# Designing a minibinder against a Thermocrispum DUF6292 family protein

Target, a DUF6292 family protein from Thermocrispum (possibly a single domain of it): MTTAPILPTAGAPGDEPTPHQTEHGLRAYVRQVAAEVGAGPEAQWCEWAESANAYIALENRLPDKPTRDLALIWDDECGWAVGMETGSGEDLLILAWYVEDLLPPPRAVATFVRCVVHGIAGSKHPPSGVADRRSLAGRLAAYA

Starting minibinder, 78 residues: MSAAEEALQYFLRRIDSLPAEQVEPLLDYALERMAKGGTRFELLVLRYRFFRYARKNGFSPEQRARHRARINALAAAA

Computed backbone of the complex, before any changes:
Amino acid sequence: MTTAPILPTAGAPGDEPTPHQTEHGLRAYVRQVAAEVGAGPEAQWCEWAESANAYIALENRLPDKPTRDLALIWDDECGWAVGMETGSGEDLLILAWYVEDLLPPPRAVATFVRCVVHGIAGSKHPPSGVADRRSLAGRLAAYA
Amino acid sequence: MSAAEEALQYFLRRIDSLPAEQVEPLLDYALERMAKGGTRFELLVLRYRFFRYARKNGFSPEQRARHRARINALAAAA
């Protein structure tokens, strides 16, 4: 006979990753994504705090806008997106969202970036789902 | 970790939890530390996150222009 499933108790700390484990996982994941897109350690940043986010400076350029910097950004609500700096420097114009998964394999993110840079359409709208931060924390900690 | 990296980390960990009147002093603190050794990349990360906050929290165009001028000047000098 199978054992009964074990359901987590609200507020129980034993099976949930700590904030430190989750942040370490995010840093490891973002490092892998950065490596796949060719960004070095000085061109990436992430935080797992009140909100989780990451920023990777891309060396890629759009052929028709070669002077505009590109960034690969991530947050825990919308996932990955490629943005282009505007003339003011105040905003990123989002070129496309990766809508399939908040935490895709790093190679999938790199493929997405290449598609966007070469003009292959990605979504012009952010994903409509709402990520569970606890579920995301476990997935990130696995990268640690 | 450099003083500039520490200031950026502190800024990024606090900004989303603060009301606007507390975020502007936090921005001033971070920029003062980053003016002394912050990299261009670090300033661009700060710029992105500050203006994301400013849009969500209804900063006026005049408020954003003041902060933009200061941040962009520091990023250009870095």

The site combined target strands bearing Trp45, Tyr55, Ala57, Ile73 and Leu92 with acidic loops, including Asp69 and the stretch from Glu85 to Asp91. The starting binder laid helix 3 across the strands, while helix 1 touched target Trp45 and helix 4 met target Ser88 and Glu90. All structures and binding outcomes described here were computed rather than measured.

Each candidate was made from the best design so far, the incumbent, and compared with it. Substitutions always refer to the binder.

## 1. Phe41→Ala

Phe41→Ala increased predicted affinity and was carried forward. On helix 3, the phenylalanine had rested against target residues Glu42 through Trp45, plus Tyr55 and Ala57, whereas alanine touched only Ala43. The binder shifted, and helix 1 gave up contacts, including that between its Leu8 and target Trp45. The bulky ring may have been holding the binder in a less favorable position despite its broad packing.

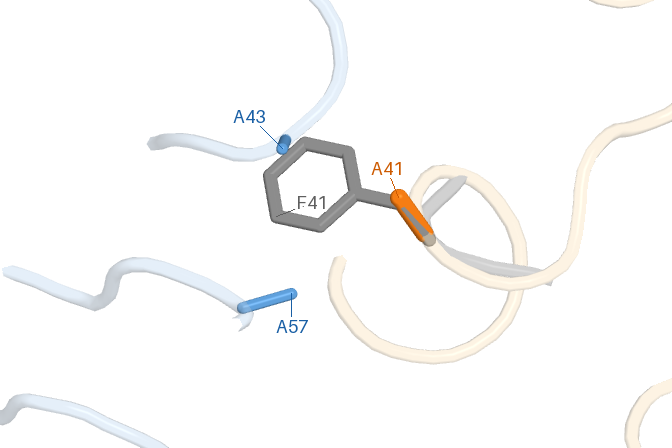
Phe41→Ala near target Ala43 and Ala57, with the old binder laid onto the new pose, the old side chain gray, the new one orange and target residues blue. Throughout, dashed lines are the polar contacts of just the one model drawn; the text counts only contacts that most of the models share.

## 2. Ala20→Pro + Leu44→Phe + Arg52→Lys

With Ala20→Pro + Leu44→Phe + Arg52→Lys, predicted affinity decreased sharply, and the binder could not be placed reliably. Ala20, in helix 2, had made no steady target contact. On helix 3, Leu44 had fitted against target Tyr55, Ala57 and Asp69, while Arg52 had bonded to target Glu47 and Ser51. Proline could have disturbed its helix, phenylalanine could have crowded the site, or lysine could have missed arginine's bonds, but these effects were not separated.

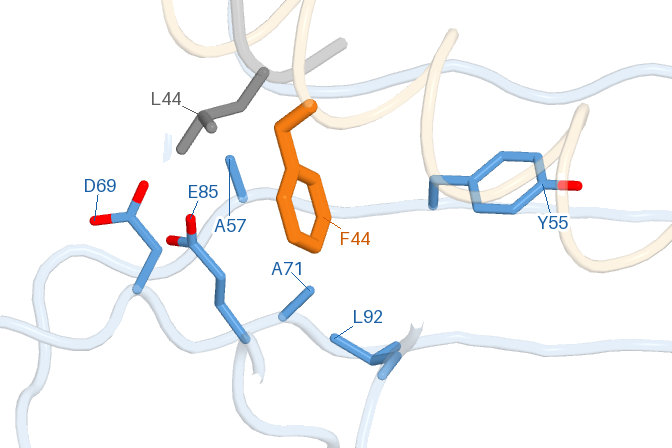
Leu44→Phe among target Tyr55, Ala57, Asp69, Ala71, Glu85 and Leu92.

## 3. Arg52→Leu + Arg55→Glu + Arg64→Lys

Arg52→Leu + Arg55→Glu + Arg64→Lys caused a large decrease in predicted affinity. Binder Leu52 exchanged polar bonds with target Glu47 and Ser51 for packing against Trp45. The binder's Arg55 (helix 3) and Arg64 (helix 4) had both held target Glu90, and neither replacement kept a steady contact. Loosening this hold while adding negative charge near an acidic loop was a plausible cause, though no substitution was isolated.

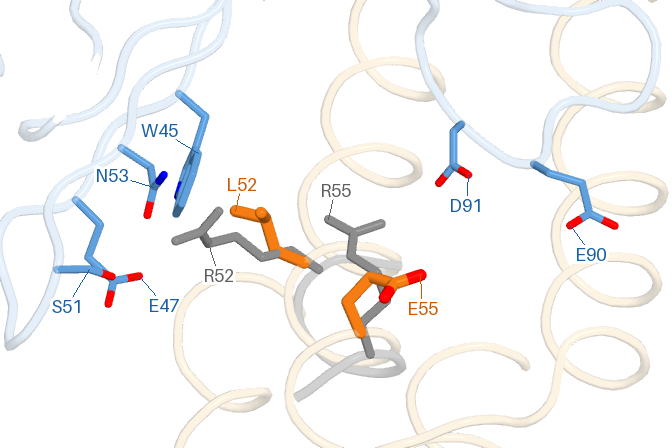
Arg52→Leu and Arg55→Glu with target Trp45, Glu47, Ser51, Asn53, Glu90 and Asp91.

## 4. Glu42→Tyr

Predicted affinity decreased with Glu42→Tyr in helix 3. Both the old and new side chains lay against the target's own Glu42, so the aromatic ring found no additional partner. Removing an acid beside another acid might have been expected to help, and the contacts did not explain the decrease.

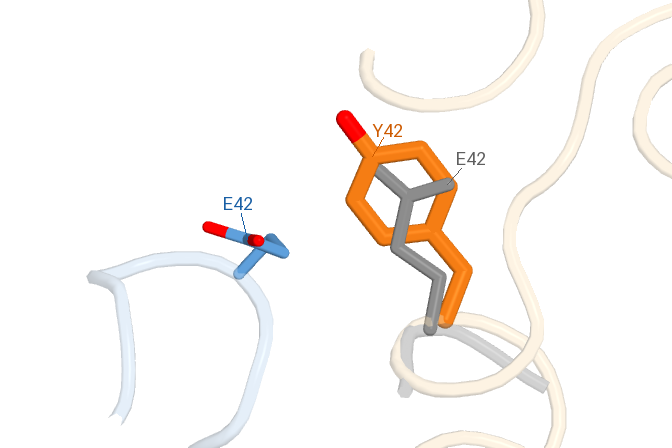
Binder Glu42→Tyr beside the target's Glu42.

## 5. Leu44→Arg

Leu44→Arg left predicted affinity about the same, and the incumbent stayed. Arginine formed salt bridges with target Asp69 and Glu85 and hydrogen bonds to the backbone of Leu58 and Leu70, but lost leucine's contact with Tyr55. Binder Arg47, Tyr48 and Arg52 also lost hydrogen bonds to the target. Those losses, and the cost of removing water from a charged group, may have offset the gains.

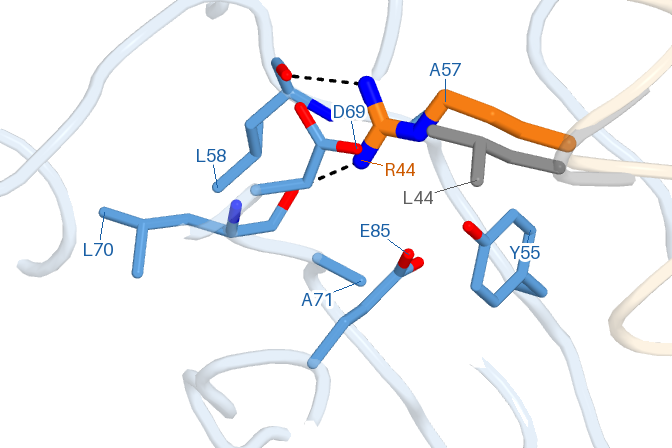
Leu44→Arg with target residues including Tyr55, Leu58, Asp69, Leu70 and Glu85.

## 6. Arg40→Asn + Arg52→Tyr + Arg68→Thr

A steep decrease in predicted affinity followed Arg40→Asn + Arg52→Tyr + Arg68→Thr, and no dependable complex emerged. The arginines, spread over helices 3 and 4, had formed salt bridges with target Asp69, Glu47 and Glu90, respectively. Removing so much positive charge at once probably suited the acidic site poorly, although this did not show that each arginine was needed.

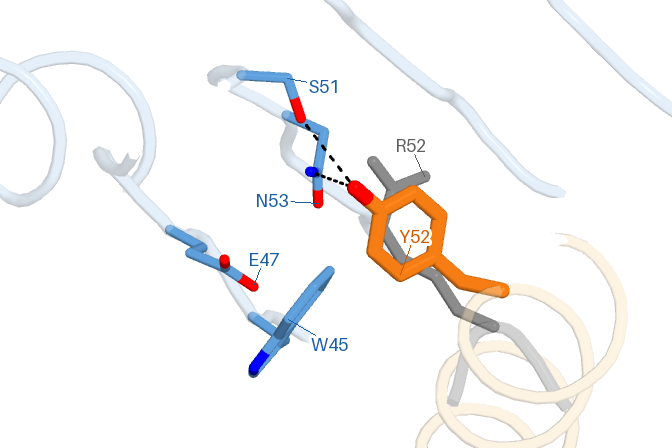
Arg52→Tyr near target Trp45, Glu47, Ser51 and Asn53.

## 7. Leu44→Ile

Leu44→Ile greatly decreased predicted affinity, leaving the binder's placement uncertain. Leucine had nestled against target Tyr55, Ala57 and Asp69. Isoleucine has the same size and similar hydrophobicity, but branches closer to the backbone and favors helices less. Since arginine had been tolerated here, shape near the backbone seemed more important than hydrophobicity alone.

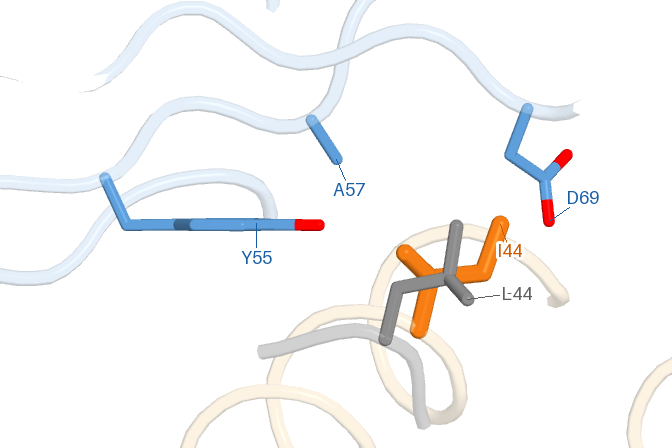
Leu44→Ile beside target Tyr55, Ala57 and Asp69.

## 8. Leu12→Arg

The helix 1 substitution Leu12→Arg decreased predicted affinity. Arginine still touched target Trp45, but the packing around that ring changed, with binder Val45 gaining contact and binder Tyr48 losing it. A compact nonpolar side chain probably suited this spot better than a long, charged one.

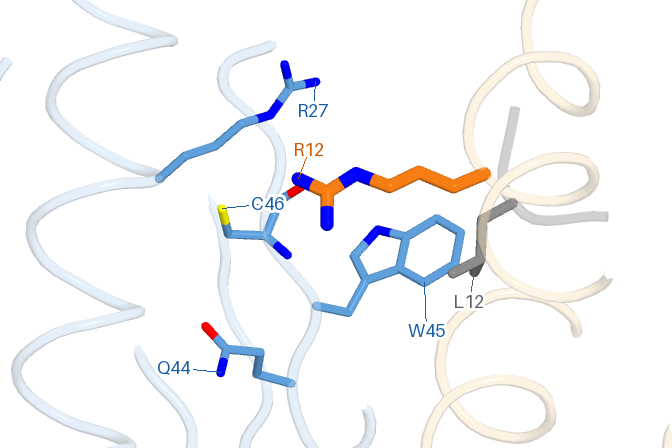
Leu12→Arg with target Arg27, Gln44, Trp45 and Cys46.

## 9. Tyr29→Trp + Leu44→Arg + Arg52→Leu

Together, Tyr29→Trp + Leu44→Arg + Arg52→Leu increased predicted affinity, and all three joined Ala41 in the incumbent. Position 29, in helix 2, had no steady target contact before or after. Binder Arg44 again reached target Asp69, Glu85 and the backbone of Leu58 and Leu70, while binder Leu52 traded polar bonds for contact with target Trp45. The binder's Tyr48 lost its hydrogen bond to target Asn53 and settled against Ile73 and Leu92.

Leu44→Arg alone had been neutral, and Arg52→Leu had belonged to a much poorer candidate. Polar anchoring and hydrophobic packing may have complemented each other here, but an indirect contribution from binder Trp29 could not be excluded.

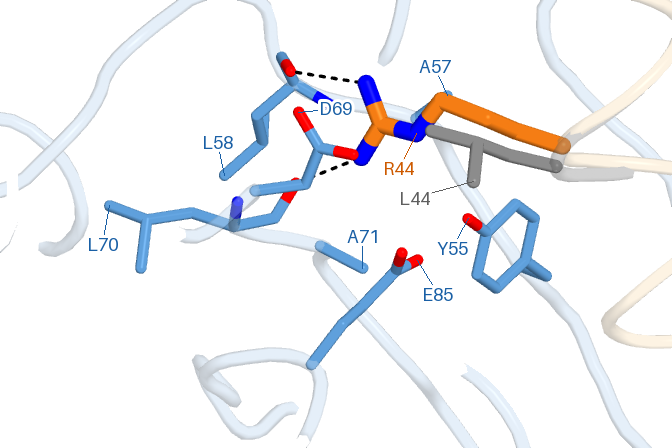
Leu44→Arg among target residues including Ala57, Leu58, Asp69, Leu70 and Glu85.

## 10. Ala41→Gly + Arg47→Pro + Arg64→His

Predicted affinity fell steeply with Ala41→Gly + Arg47→Pro + Arg64→His, which yielded no trustworthy binding geometry. In the incumbent, Ala41 had touched target Ala43, Arg47 had bonded to target Glu85 and Gly89, and Arg64 had paired with target Glu90. Glycine and proline both tend to destabilize helices, so damage to helix 3 may have compounded the loss of charge.

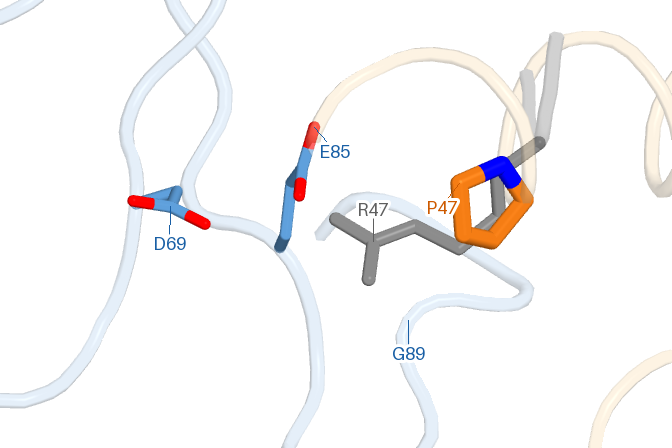
Arg47→Pro near target Asp69, Glu85 and Gly89, with the variant laid onto the earlier design's pose.

## 11. Arg47→Lys

Arg47→Lys made little difference to predicted affinity and was not kept. Lysine preserved the salt bridge to target Glu85 and the hydrogen bond to the Gly89 backbone, although binder Arg44 lost its own bridge to that glutamate. Either long, positive side chain appeared adequate at this helix 3 position.

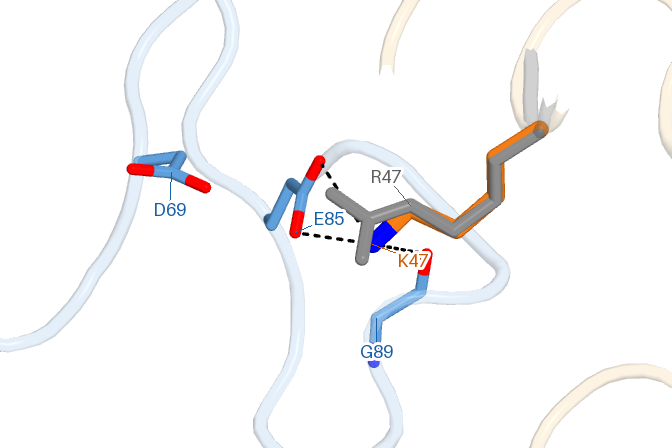
Arg47→Lys with target Asp69, Glu85 and Gly89.

## 12. Glu42→Ile

After Glu42→Ile, predicted affinity was essentially unchanged, so the incumbent remained. Isoleucine leaned on target Glu42 as glutamate had. Binder Glu5 moved close to that same acid, and binder Tyr48 lost contact with target Leu92. Position 42 apparently did not require a negative charge, although tyrosine had been unfavorable there.

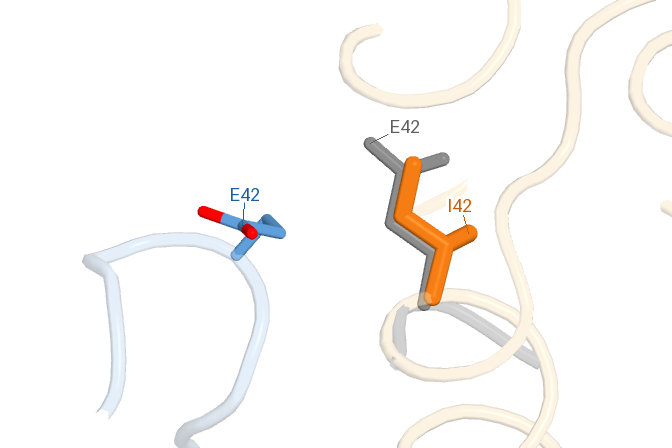
Binder Glu42→Ile next to target Glu42.

## 13. Phe51→Asn

Predicted affinity held steady with Phe51→Asn, which was not adopted. The helix 3 phenylalanine had lain against target Glu90, whereas asparagine hydrogen-bonded to the backbone of target Gly89. Binder Arg47 lost its bond to that glycine, and binder Arg68 gained one to the target's Ser88 backbone. Polar contacts with this loop seemed able to replace the ring's packing.

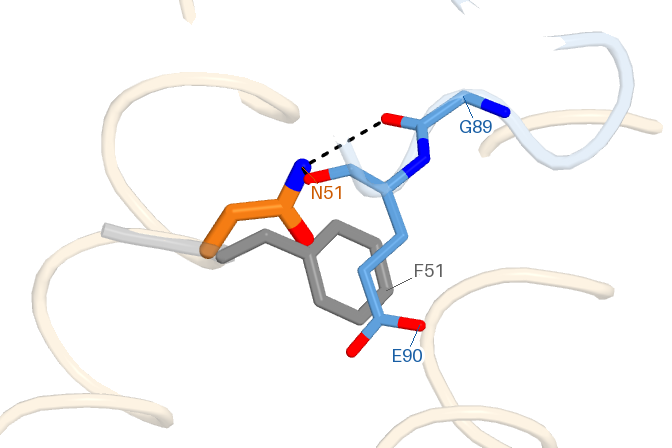
Phe51→Asn beside target Gly89 and Glu90.

## 14. Arg44→Gln

Arg44→Gln produced a large decrease in predicted affinity. Glutamine kept the hydrogen bond to the target's Leu70 backbone and added one to Tyr55, but lost the Leu58 bond and the salt bridges with Asp69 and Glu85. Binder Tyr48 also came away from target Ile73 and Leu92. Leucine had matched arginine in an earlier incumbent, so charge alone was an incomplete explanation. Glutamine may have offered neither leucine's nonpolar fit nor arginine's reach and charge pairing.

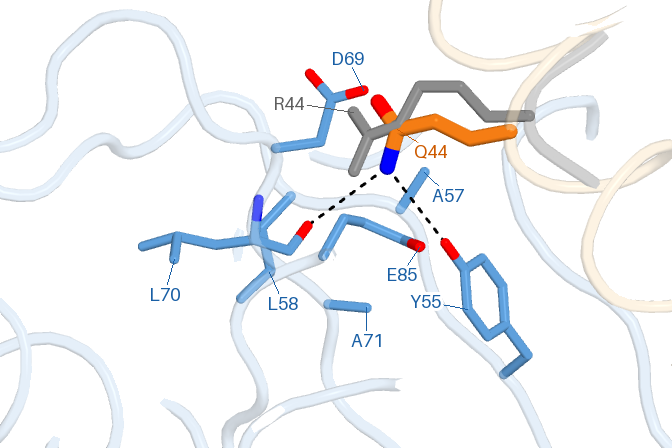
Arg44→Gln with target residues including Tyr55, Leu58, Asp69, Leu70 and Glu85.

## 15. Ala41→Lys + Glu42→Asn + Tyr48→Ile

For Ala41→Lys + Glu42→Asn + Tyr48→Ile, predicted affinity dropped far below the incumbent's, with no reliable placement. Binder Tyr48 had spanned target Trp45, Tyr55, Ile73 and Leu92, a surface that isoleucine would probably cover poorly. Lysine also restored bulk beside target Ala43, and asparagine altered the side chain facing target Glu42. Their individual contributions remained unknown.

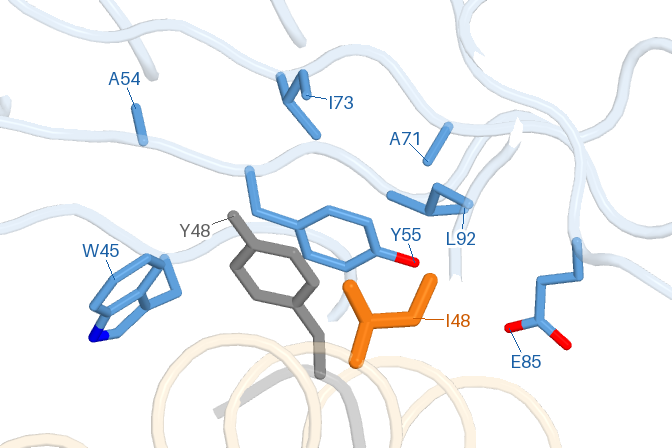
Tyr48→Ile among target residues including Trp45, Tyr55, Ile73 and Leu92.

## 16. Ala41→Lys + Arg49→Asp + Arg55→Glu

Ala41→Lys + Arg49→Asp + Arg55→Glu sharply decreased predicted affinity and left the complex poorly defined. On helix 3, Arg49 had rested on target Trp45, and Arg55 had bonded to target Asp91 and the Glu90 backbone. The new acids may have been repelled by the site, while lysine may have crowded target Ala43. Both Ala41→Lys and Arg55→Glu had appeared in other poor candidates, but never alone.

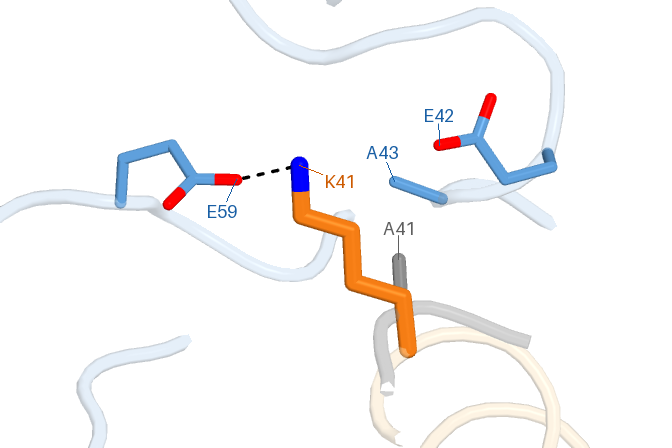
Ala41→Lys near target Glu42, Ala43 and Glu59.

## 17. Arg68→His

Predicted affinity increased with Arg68→His, and this candidate became the incumbent. The helix 4 arginine had touched target Ser88 and formed a salt bridge with Glu90, whereas histidine lay against Ser88 and Gly89. Binder Ala41, Val45 and Phe51 gained contacts with target Glu42, Trp45 and Gly89, respectively, while binder Arg47 released Gly89. The compact ring may have fitted the loop well enough to outweigh the lost salt bridge.

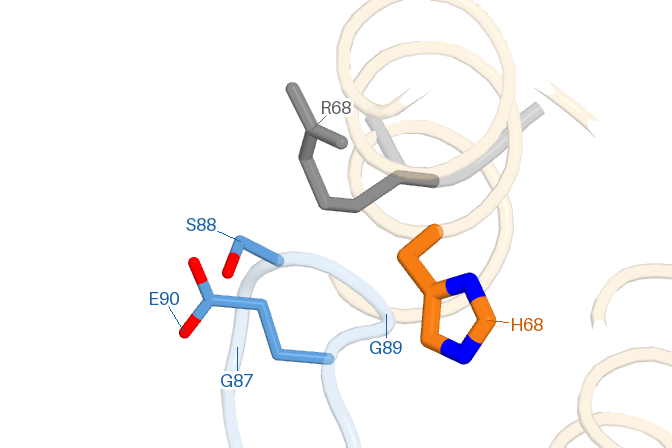
Arg68→His beside target Gly87, Ser88, Gly89 and Glu90.

## 18. Arg44→Gln + Tyr48→Asp + Ala65→Leu

Arg44→Gln + Tyr48→Asp + Ala65→Leu brought a large decrease in predicted affinity, without a credible bound arrangement. Arg44→Gln had already been very costly alone. Aspartate additionally put a charge where binder Tyr48 had covered hydrophobic target residues. Leucine might have disturbed the backbone hydrogen bond between helix 4's Ala65 and target Ser88, but neither added effect was isolated.

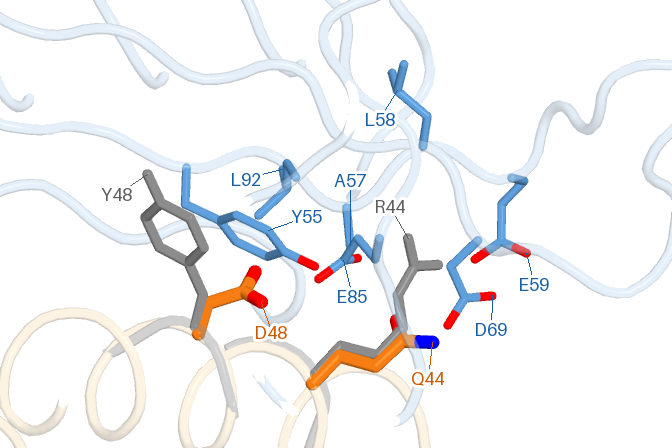
Arg44→Gln and Tyr48→Asp near target Tyr55, Ala57, Asp69, Glu85 and Leu92, with the variant laid onto the earlier design's pose.

## The best design and what the predictions favored

Candidate 17 was the best design overall, with a confidently modelled interface and far higher predicted affinity than the start. It carried Tyr29→Trp + Phe41→Ala + Leu44→Arg + Arg52→Leu + Arg68→His.

Final sequence: MSAAEEALQYFLRRIDSLPAEQVEPLLDWALERMAKGGTRAELRVLRYRFFLYARKNGFSPEQRARHHARINALAAAA

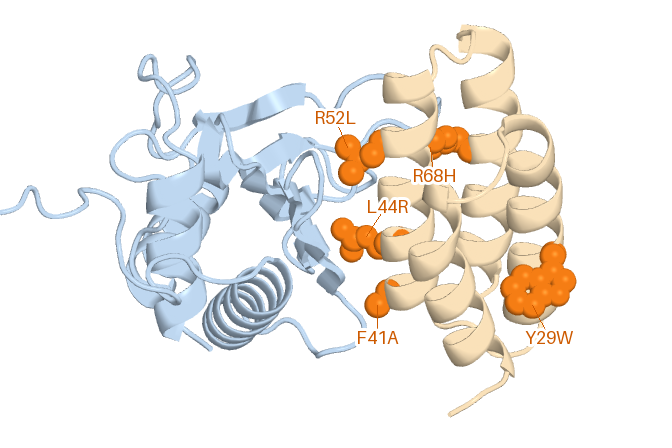
The whole final complex, with the target pale blue, the binder pale orange and side chains that differ from the start as orange spheres.

The predictions favored a binder whose helix 3 covered the target's hydrophobic strands and offered positive charge to its acidic loops. Binder Tyr48 spanned target Trp45, Tyr55, Ile73 and Leu92, supported around Trp45 by the binder's nonpolar Leu12, Val45 and Leu52. Binder Arg44 engaged target Asp69, Glu85 and nearby backbone, with further salt bridges from binder Arg40, Arg47, Arg49 and Arg55. Smaller side chains were preferred in places: alanine over phenylalanine at binder position 41, and histidine over arginine at 68. The binder also tolerated lysine at 47, isoleucine at 42 and asparagine at 51.

As single substitutions, the predictions argued against isoleucine or glutamine at binder position 44, arginine at 12 and tyrosine at 42. Less directly, the combined substitutions warned against replacing Tyr48, adding acids at 49 or 55, removing several interface arginines together, or putting glycine and proline into helix 3.